Study notes on a computed minibinder for a FimD/PapC C-terminal domain

The target is the FimD/PapC C-terminal domain-containing protein from Escherichia coli, and the binder is a 72-residue minibinder.

Target sequence: MLNITAANGKSIPFAAEVYQGEVMIGSMGQGGQAFVRGINDSGELIVRWYENNQTIDCKLHYQFPAQPQTLGSTNTLLLNNLTCQVANH

Starting binder sequence: SKEIEKIITKIAKELIEENEKKVFKKGRTPQLVYKLAVYVLEEVIKRLGIDPDKDGYLVNEILFIVRDLLNN

Predicted starting complex, target first:
Amino acid sequence: MLNITAANGKSIPFAAEVYQGEVMIGSMGQGGQAFVRGINDSGELIVRWYENNQTIDCKLHYQFPAQPQTLGSTNTLLLNNLTCQVANH
Amino acid sequence: SKEIEKIITKIAKELIEENEKKVFKKGRTPQLVYKLAVYVLEEVIKRLGIDPDKDGYLVNEILFIVRDLLNN
């Protein structure tokens, strides 16, 4: 699970799409929580949604630490405090 | 499981068929496809009693199914 906010302060809508390259690996849940599968240890993601007839792409870089946190008692990896930057197009 | 996927697919198909003509009345744009996909996803979550905060990977799977159906 990734906790993601947009740097411009806008709320990322529910079901916004999370891309690794051209592959959708997950979606935004409520409260800025993104659930992803097949994520690498580090890299770039795009959070994509549509607003006012425009495609909004929000880019972030991430790095899992050597000992990543898990979500509760699950084996789900957790990464907090990610901020994405909206592309200037 | 495959049984849950079949139930999800059935509900999603029905919702798409009930709404696609209204949603795409003025054309099929990526924004309208996304809008319908979100509506269908939220309705499937509601009908199946899924908690999106606890079952996020299932929510992802539903979204993948819905988008696959919309590509047909």

The site is a patch of target strands, Ala15 to Tyr19, Met24 to Gln30, Phe35 to Arg37 and Trp49 to Tyr50, with nearby loop residues Pro13, Phe14 and Asn53. It mixes greasy and aromatic surface with a few charges, notably Glu17 and Arg37. Every structure and outcome described here is a model's prediction, not a laboratory measurement. The starting binder is the first current lead, and the model gives it no dependable placement on the target, so its contacts can't be listed.

Problem: The first candidate carries two helix 2 mutations, Tyr34 to Ile and Leu41 to Trp. Neither old residue has a reliable contact. Does the swap of an aromatic for an aliphatic, and the reverse, help?

Solution: Predicted affinity is lower, and the current lead stays. The new pose is also unreliable, so no contact explains the result.

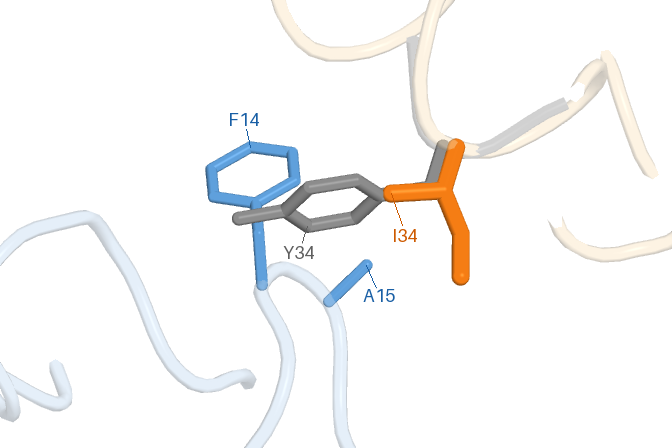
Close-up of binder Tyr34 to Ile, with the old side chain gray, the new one orange, and target Phe14 and Ala15 blue. Throughout, dashed lines are the polar contacts of just the one model drawn; the discussion ignores those that don't recur across predictions.

Problem: Next come Tyr34 to Leu in helix 2 and Asp53 to Arg in the loop before helix 3, a reversal of charge. The old contacts are again unknown. What follows?

Solution: The candidate is less likely to bind, by the model, and is dropped. With no trustworthy pose, the two mutations can't be separated.

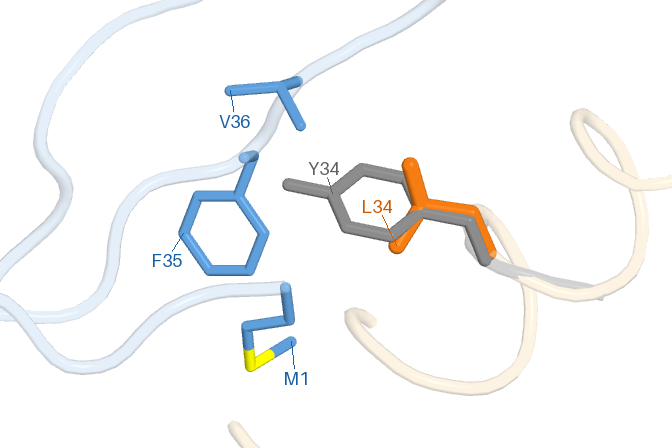
Close-up of binder Tyr34 to Leu, with target Met1, Phe35 and Val36.

Problem: Tyr34 to Asp puts a charge in helix 2, while Leu63 to Gly strips a side chain from helix 3. Neither old residue has a defined partner. Is this better?

Solution: The pair is predicted to diminish binding, so the lead is unchanged. Glycine tends to loosen helices, which may contribute, though the contacts can't confirm it.

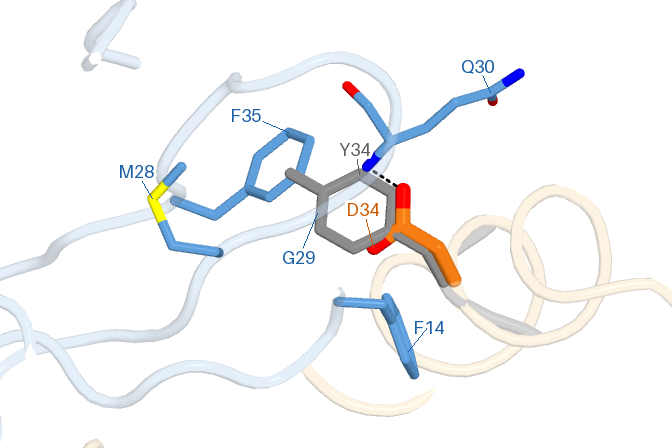
Close-up of binder Tyr34 to Asp, with target Phe14, Met28, Gly29, Gln30 and Phe35.

Problem: Tyr34 to Asp returns, now with Leu63 to Ala, which suits a helix better than glycine. The old contacts remain undefined. Does the gentler partner rescue it?

Solution: No; predicted affinity decreases against the current lead, which stands. A small alanine offers less greasy surface than leucine, a possible but unproven reason.

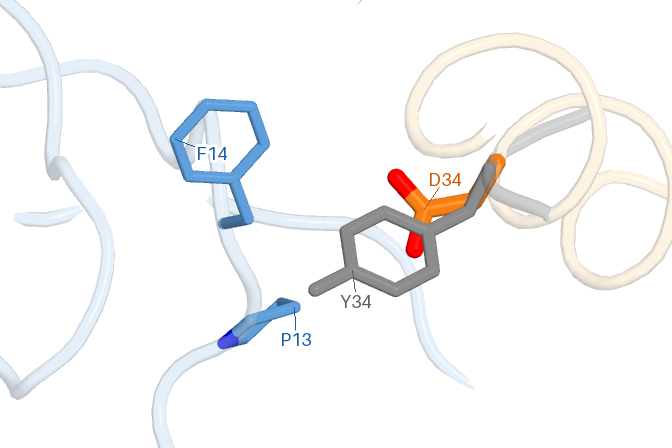
Close-up of binder Tyr34 to Asp, with target Pro13 and Phe14.

Problem: Two helix 2 residues become polar together, Tyr34 to Asn and Val38 to Asn. What they touched beforehand is unclear. Would polarity suit this face?

Solution: By the model, this candidate is less likely to bind, and it is set aside. Losing greasy surface at both positions may matter, but no reliable contact shows it.

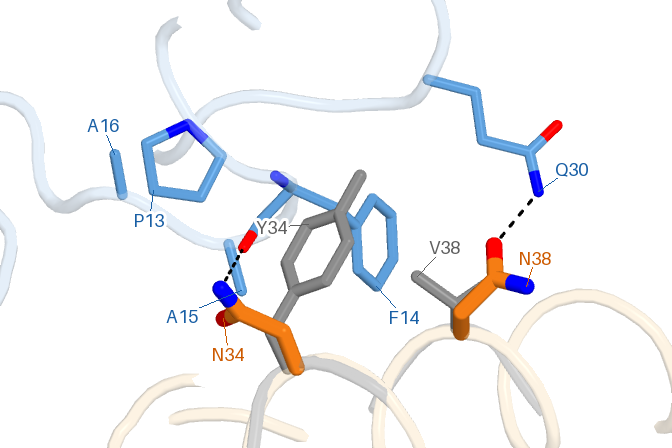
Close-up of binder Tyr34 to Asn and Val38 to Asn, with target Pro13, Phe14, Ala15, Ala16 and Gln30.

Problem: Tyr34 to Met in helix 2 joins Phe64 to Trp in helix 3. Both new residues are greasy, and the old ones have no settled contacts. Is bulk enough?

Solution: Predicted affinity is lower, and the lead holds. The pose is too uncertain to say which mutation costs more.

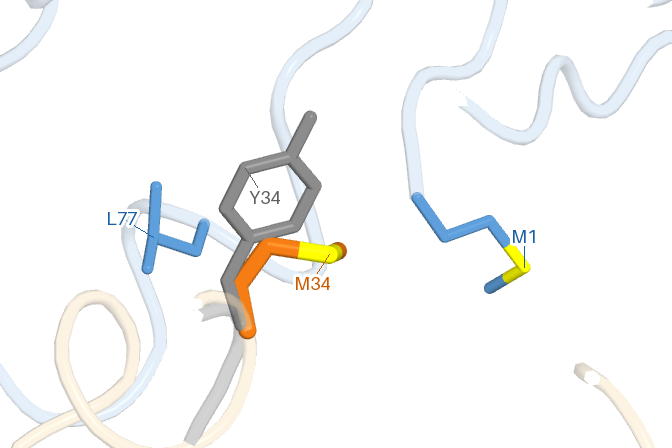
Close-up of binder Tyr34 to Met, with target Met1 and Leu77.

Problem: Pro30 to Arg adds a positive charge at helix 2, and Arg67 to Asn removes one from helix 3. Neither old residue has a known partner. Does moving the charge pay?

Solution: It is predicted to diminish binding, so nothing is carried forward. The contacts are undefined and offer no explanation.

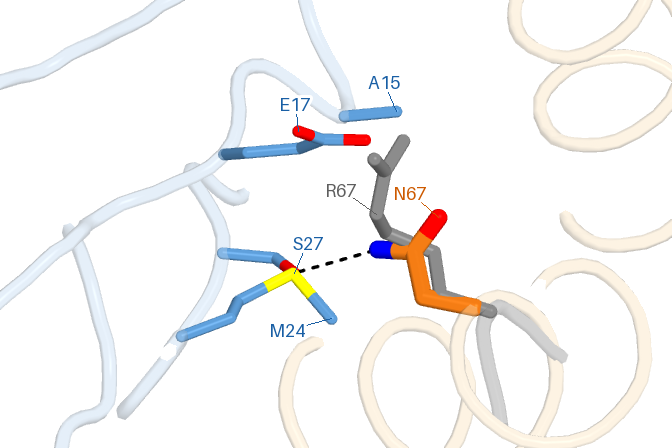
Close-up of binder Arg67 to Asn, with target Ala15, Glu17, Met24 and Ser27.

Problem: Tyr34 to Met is tried again, this time beside Leu63 to Asn, a polar residue in helix 3. The old contacts are still unknown. Does the new pairing change the picture?

Solution: Predicted affinity decreases once more, and the current lead remains. No dependable contact accounts for it.

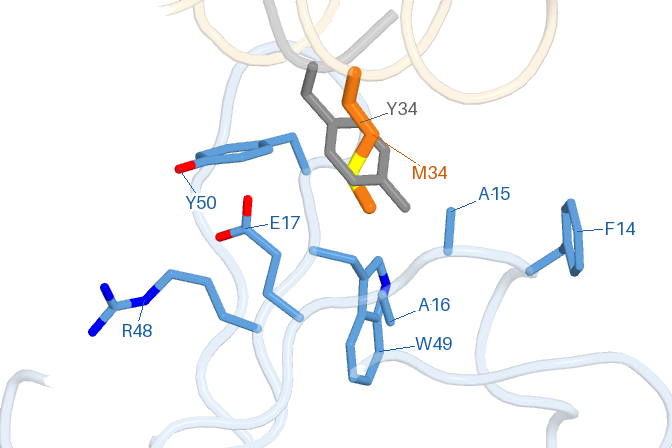
Close-up of binder Tyr34 to Met, with target residues including Phe14, Ala15, Glu17, Trp49 and Tyr50.

Problem: Ala37 to Arg lengthens and charges a helix 2 position, while Arg67 to Leu makes a helix 3 position greasy. Neither old residue has a reliable contact. What does this exchange do?

Solution: Predicted affinity is much higher, and this becomes the current lead. The pose is now dependable. Binder Arg37 forms a salt bridge with target Glu17 and hydrogen-bonds to the backbone of target Ala15; binder Leu67 rests against target Met24. Opposite charges and matched greasy surfaces probably help, but the two mutations share the credit.

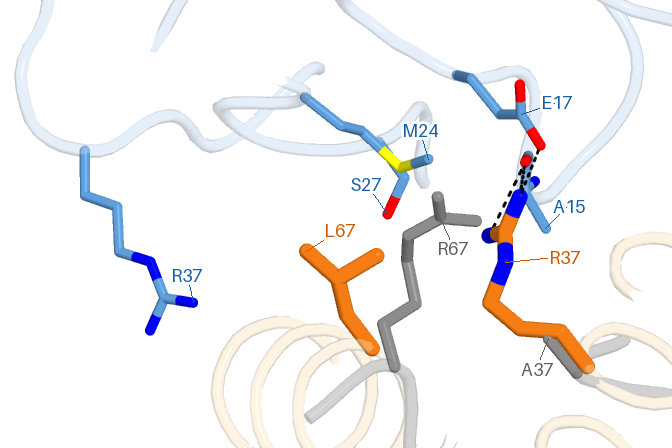
Close-up of binder Ala37 to Arg and Arg67 to Leu, with target Ala15, Glu17, Met24, Ser27 and Arg37.

Problem: Pro30, which lies against target Tyr50 from helix 2, becomes Arg. Asp68 in helix 3, salt-bridged to target Arg37, becomes Trp. Is the trade worthwhile?

Solution: The candidate is less likely to bind, by the model, and the lead stays. Arg30 still touches Tyr50 but sits near target Arg48, and Trp68 holds no lasting contact. Repulsion between like charges and the lost salt bridge may outweigh a new hydrogen bond from binder Gln31 to target Asn53.

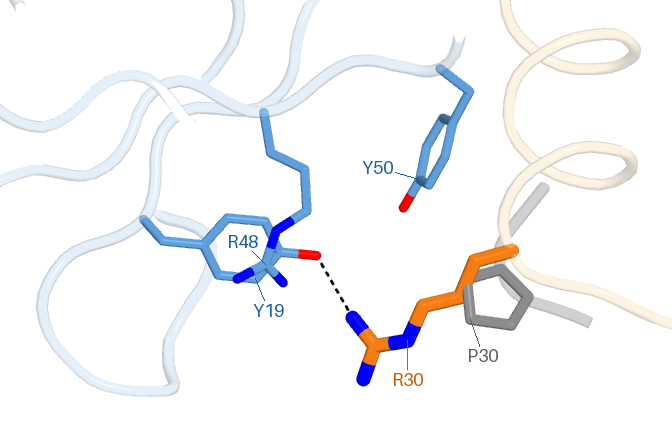
Close-up of binder Pro30 to Arg, with target Tyr19, Arg48 and Tyr50.

Problem: Tyr34 touches target Ala15 and Tyr50 and hydrogen-bonds to the backbone of Phe14; it becomes Trp. Phe64 in helix 3, covering target Gly26, Phe35, Val36 and Arg37, becomes Leu. Does a larger ring offset a smaller neighbour?

Solution: Predicted affinity is far lower, so the lead stands. Trp34 keeps its two neighbours, adds target Pro13 and hydrogen-bonds to the backbone of Ala15 instead. Leu64 keeps only Arg37, which suggests that the lost aromatic surface matters.

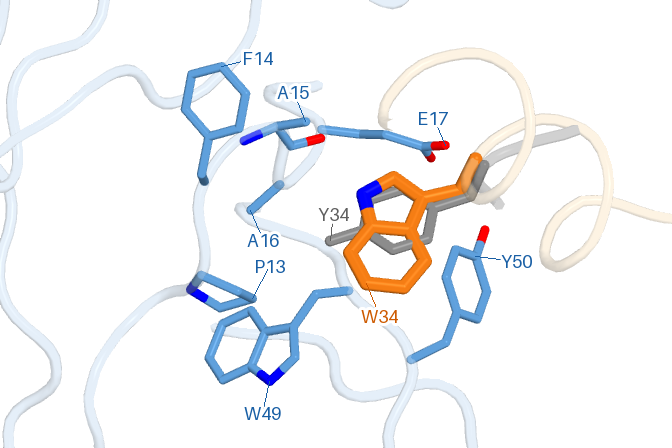
Close-up of binder Tyr34 to Trp, with target residues including Pro13, Phe14, Ala15, Trp49 and Tyr50.

Problem: In helix 3, Asn60, resting on target Phe35, becomes Tyr, and Phe64, with the same four neighbours as before, becomes Ile. Can the new ring stand in for the old one?

Solution: This is predicted to diminish binding, and the lead is kept. Tyr60 touches target Phe35 and Arg37, but Ile64 has no stable contact and Asp68 loses its salt bridge to Arg37. The ring at 60 seems a poor substitute for the one at 64.

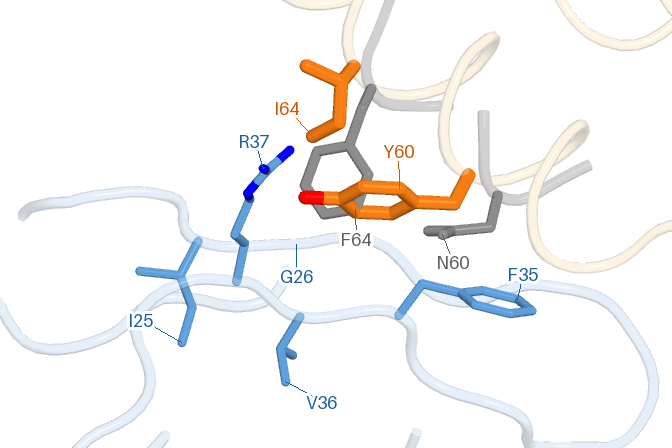
Close-up of binder Asn60 to Tyr and Phe64 to Ile, with target Ile25, Gly26, Phe35, Val36 and Arg37.

Problem: Tyr34, with its contacts to target Ala15, Tyr50 and the Phe14 backbone, becomes Leu. Leu63, against target Phe14, becomes Gln. What happens?

Solution: Predicted affinity is lower, and the candidate is not adopted. Leu34 touches only Ala15. Gln63 gains a hydrogen bond to target Ser27 but leaves Phe14, as does binder Glu42. Losing the tyrosine's ring and hydroxyl plausibly contributes.

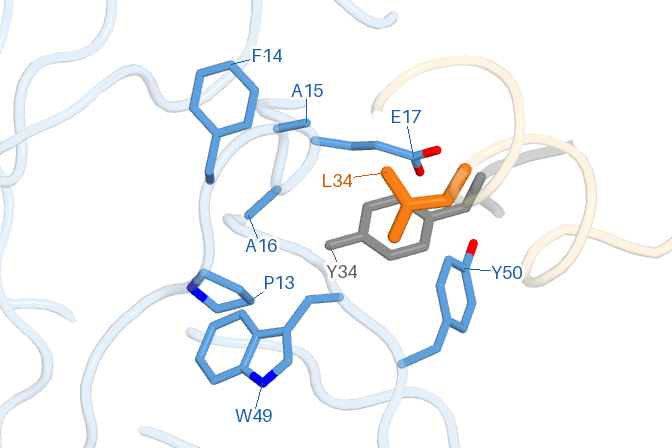
Close-up of binder Tyr34 to Leu, with target residues including Phe14, Ala15, Trp49 and Tyr50.

Problem: Asp53, a loop residue that only grazes target Gln30, becomes Glu, and Asn60, on target Phe35, also becomes Glu. Does added acid help?

Solution: Predicted affinity increases, and this is the new current lead. Glu60 keeps Phe35, Glu53 has no lasting contact, and Asp68 loses its salt bridge to target Arg37. These contacts don't explain the gain; more negative charge near Arg37 is one possibility.

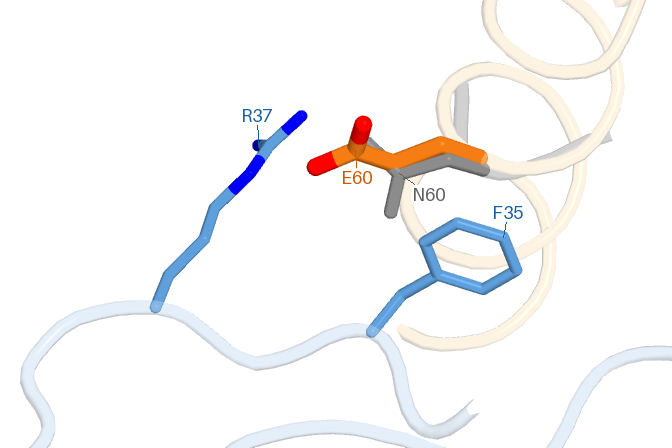
Close-up of binder Asn60 to Glu, with target Phe35 and Arg37.

Problem: Tyr34 to Phe removes just a hydroxyl, the one able to hydrogen-bond to the Phe14 backbone. Phe64, now touching target Ile25, Gly26, Phe35, Val36 and Arg37, becomes Glu. Does a charge facing Arg37 compensate?

Solution: The model rates this candidate much less likely to bind, and the lead remains. Phe34 keeps target Ala15 and Tyr50 without the hydrogen bond. Glu64 does pair with Arg37 but abandons the other four residues, probably too high a price.

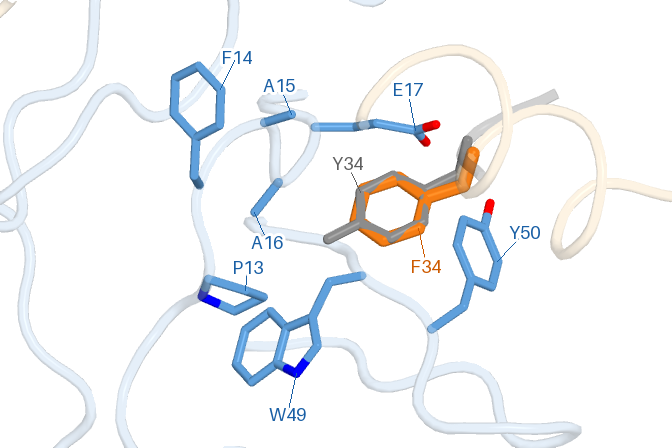
Close-up of binder Tyr34 to Phe, with target residues including Phe14, Ala15, Trp49 and Tyr50.

Problem: Glu60, on target Phe35, becomes Gln, and Phe64, with its five neighbours, becomes Lys. How does helix 3 fare?

Solution: Predicted affinity drops sharply, and the lead is retained. Gln60 still meets Phe35, but Lys64 reaches only Arg37, whose matching positive charge likely repels it.

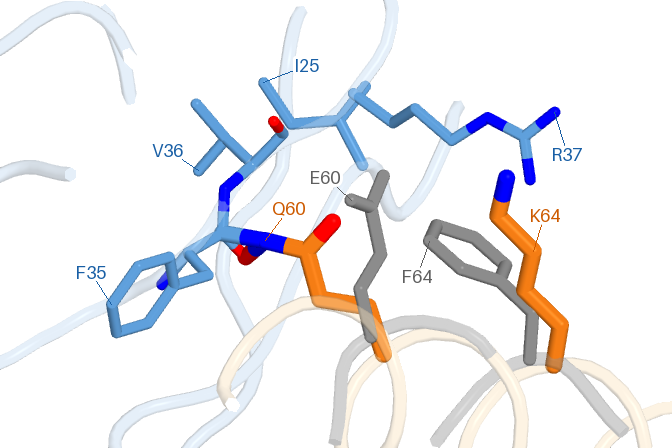
Close-up of binder Glu60 to Gln and Phe64 to Lys, with target Ile25, Phe35, Val36 and Arg37.

Problem: Ile45, at helix 2 and just brushing target Phe14, becomes Trp, while Phe64 becomes the small, polar Thr. Is the interface kept?

Solution: Binding is predicted to diminish greatly, and the lead is unchanged. The dependable pose disappears, so no new contacts can be read. Losing the ring at 64 may be part of the cause.

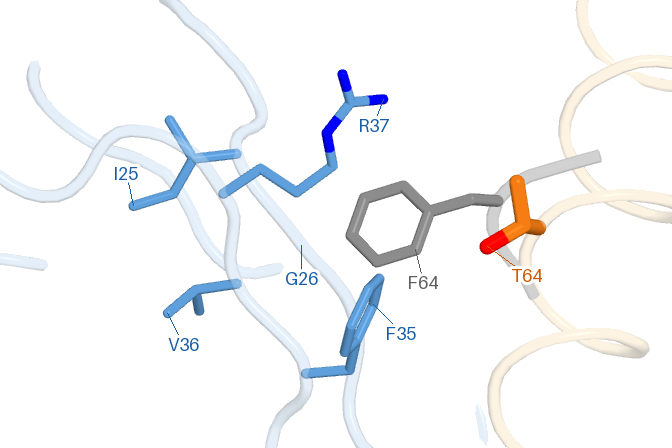
Close-up of binder Phe64 to Thr, with target Ile25, Gly26, Phe35, Val36 and Arg37.

Problem: Val38 in helix 2, lightly touching target Phe14 and Ala15, becomes Lys. Pro52, a loop residue without a lasting contact, becomes Ser. Are polar residues welcome here?

Solution: The candidate is more likely to bind, by the model, and becomes the current lead. Lys38 lies against Ala15 and Ser52 meets target Gln30. Tyr34 gains target Trp49, binder Arg37 gains Met24, and Asn72 hydrogen-bonds to target Tyr19, though Tyr34 and Arg37 lose their backbone hydrogen bonds. The wider contacts may explain the gain, but neither mutation can claim it alone.

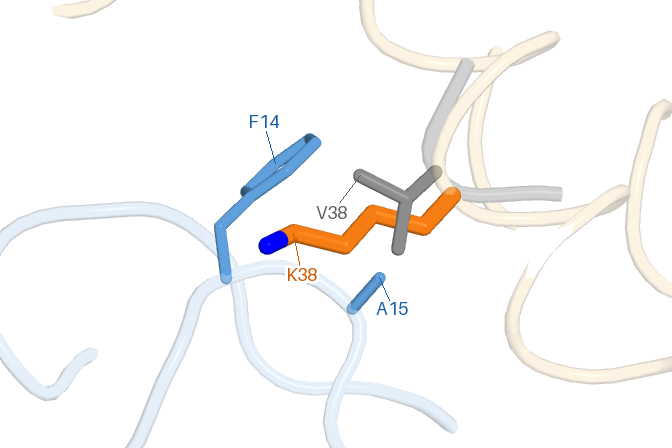
Close-up of binder Val38 to Lys, with target Phe14 and Ala15.

This last candidate is the overall best, with much higher predicted affinity than the start and a confidently modelled interface. It carries Ala37 to Arg, Arg67 to Leu, Asp53 to Glu, Asn60 to Glu, Val38 to Lys and Pro52 to Ser.

Final binder sequence: SKEIEKIITKIAKELIEENEKKVFKKGRTPQLVYKLRKYVLEEVIKRLGIDSEKDGYLVEEILFIVLDLLNN

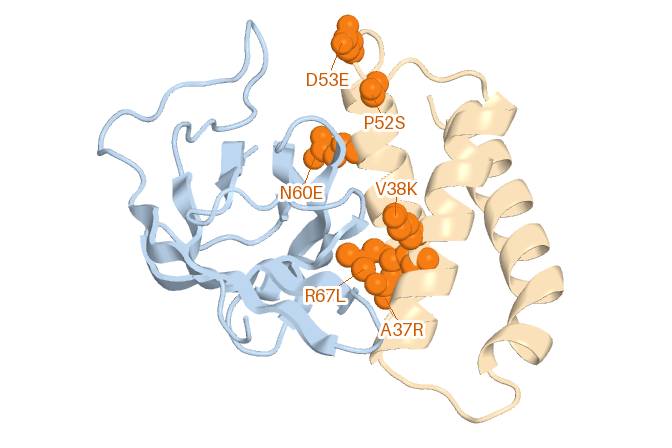
The whole final complex, with the target pale blue, the binder pale orange, and the side chains that differ from the start shown as orange spheres.

What does this target want from a binder? The predictions favor an aromatic at 64 in helix 3, against target Gly26, Phe35, Val36 and Arg37. Phenylalanine outranks every replacement tried, including tryptophan, though each came with a second mutation. They also favor tyrosine at 34 in helix 2, beside target Ala15, Glu17, Trp49 and Tyr50; all its replacements rank lower, with the same caveat. Leucine at 63 likewise outranks smaller or polar choices.

Around this core, the predictions favor arginine at 37, facing target Glu17, with a greasy leucine at 67 near Met24 and Gly26. Acids at 60 and 61 suit target Arg37, both forming salt bridges to it in the final model. Lysine at 38 and serine at 52 are tolerated together and may help. What to avoid is a charged or small polar residue at 64, and probably arginine at 30, close to target Arg48. Because mutations came in pairs, single changes would be the clearest next test.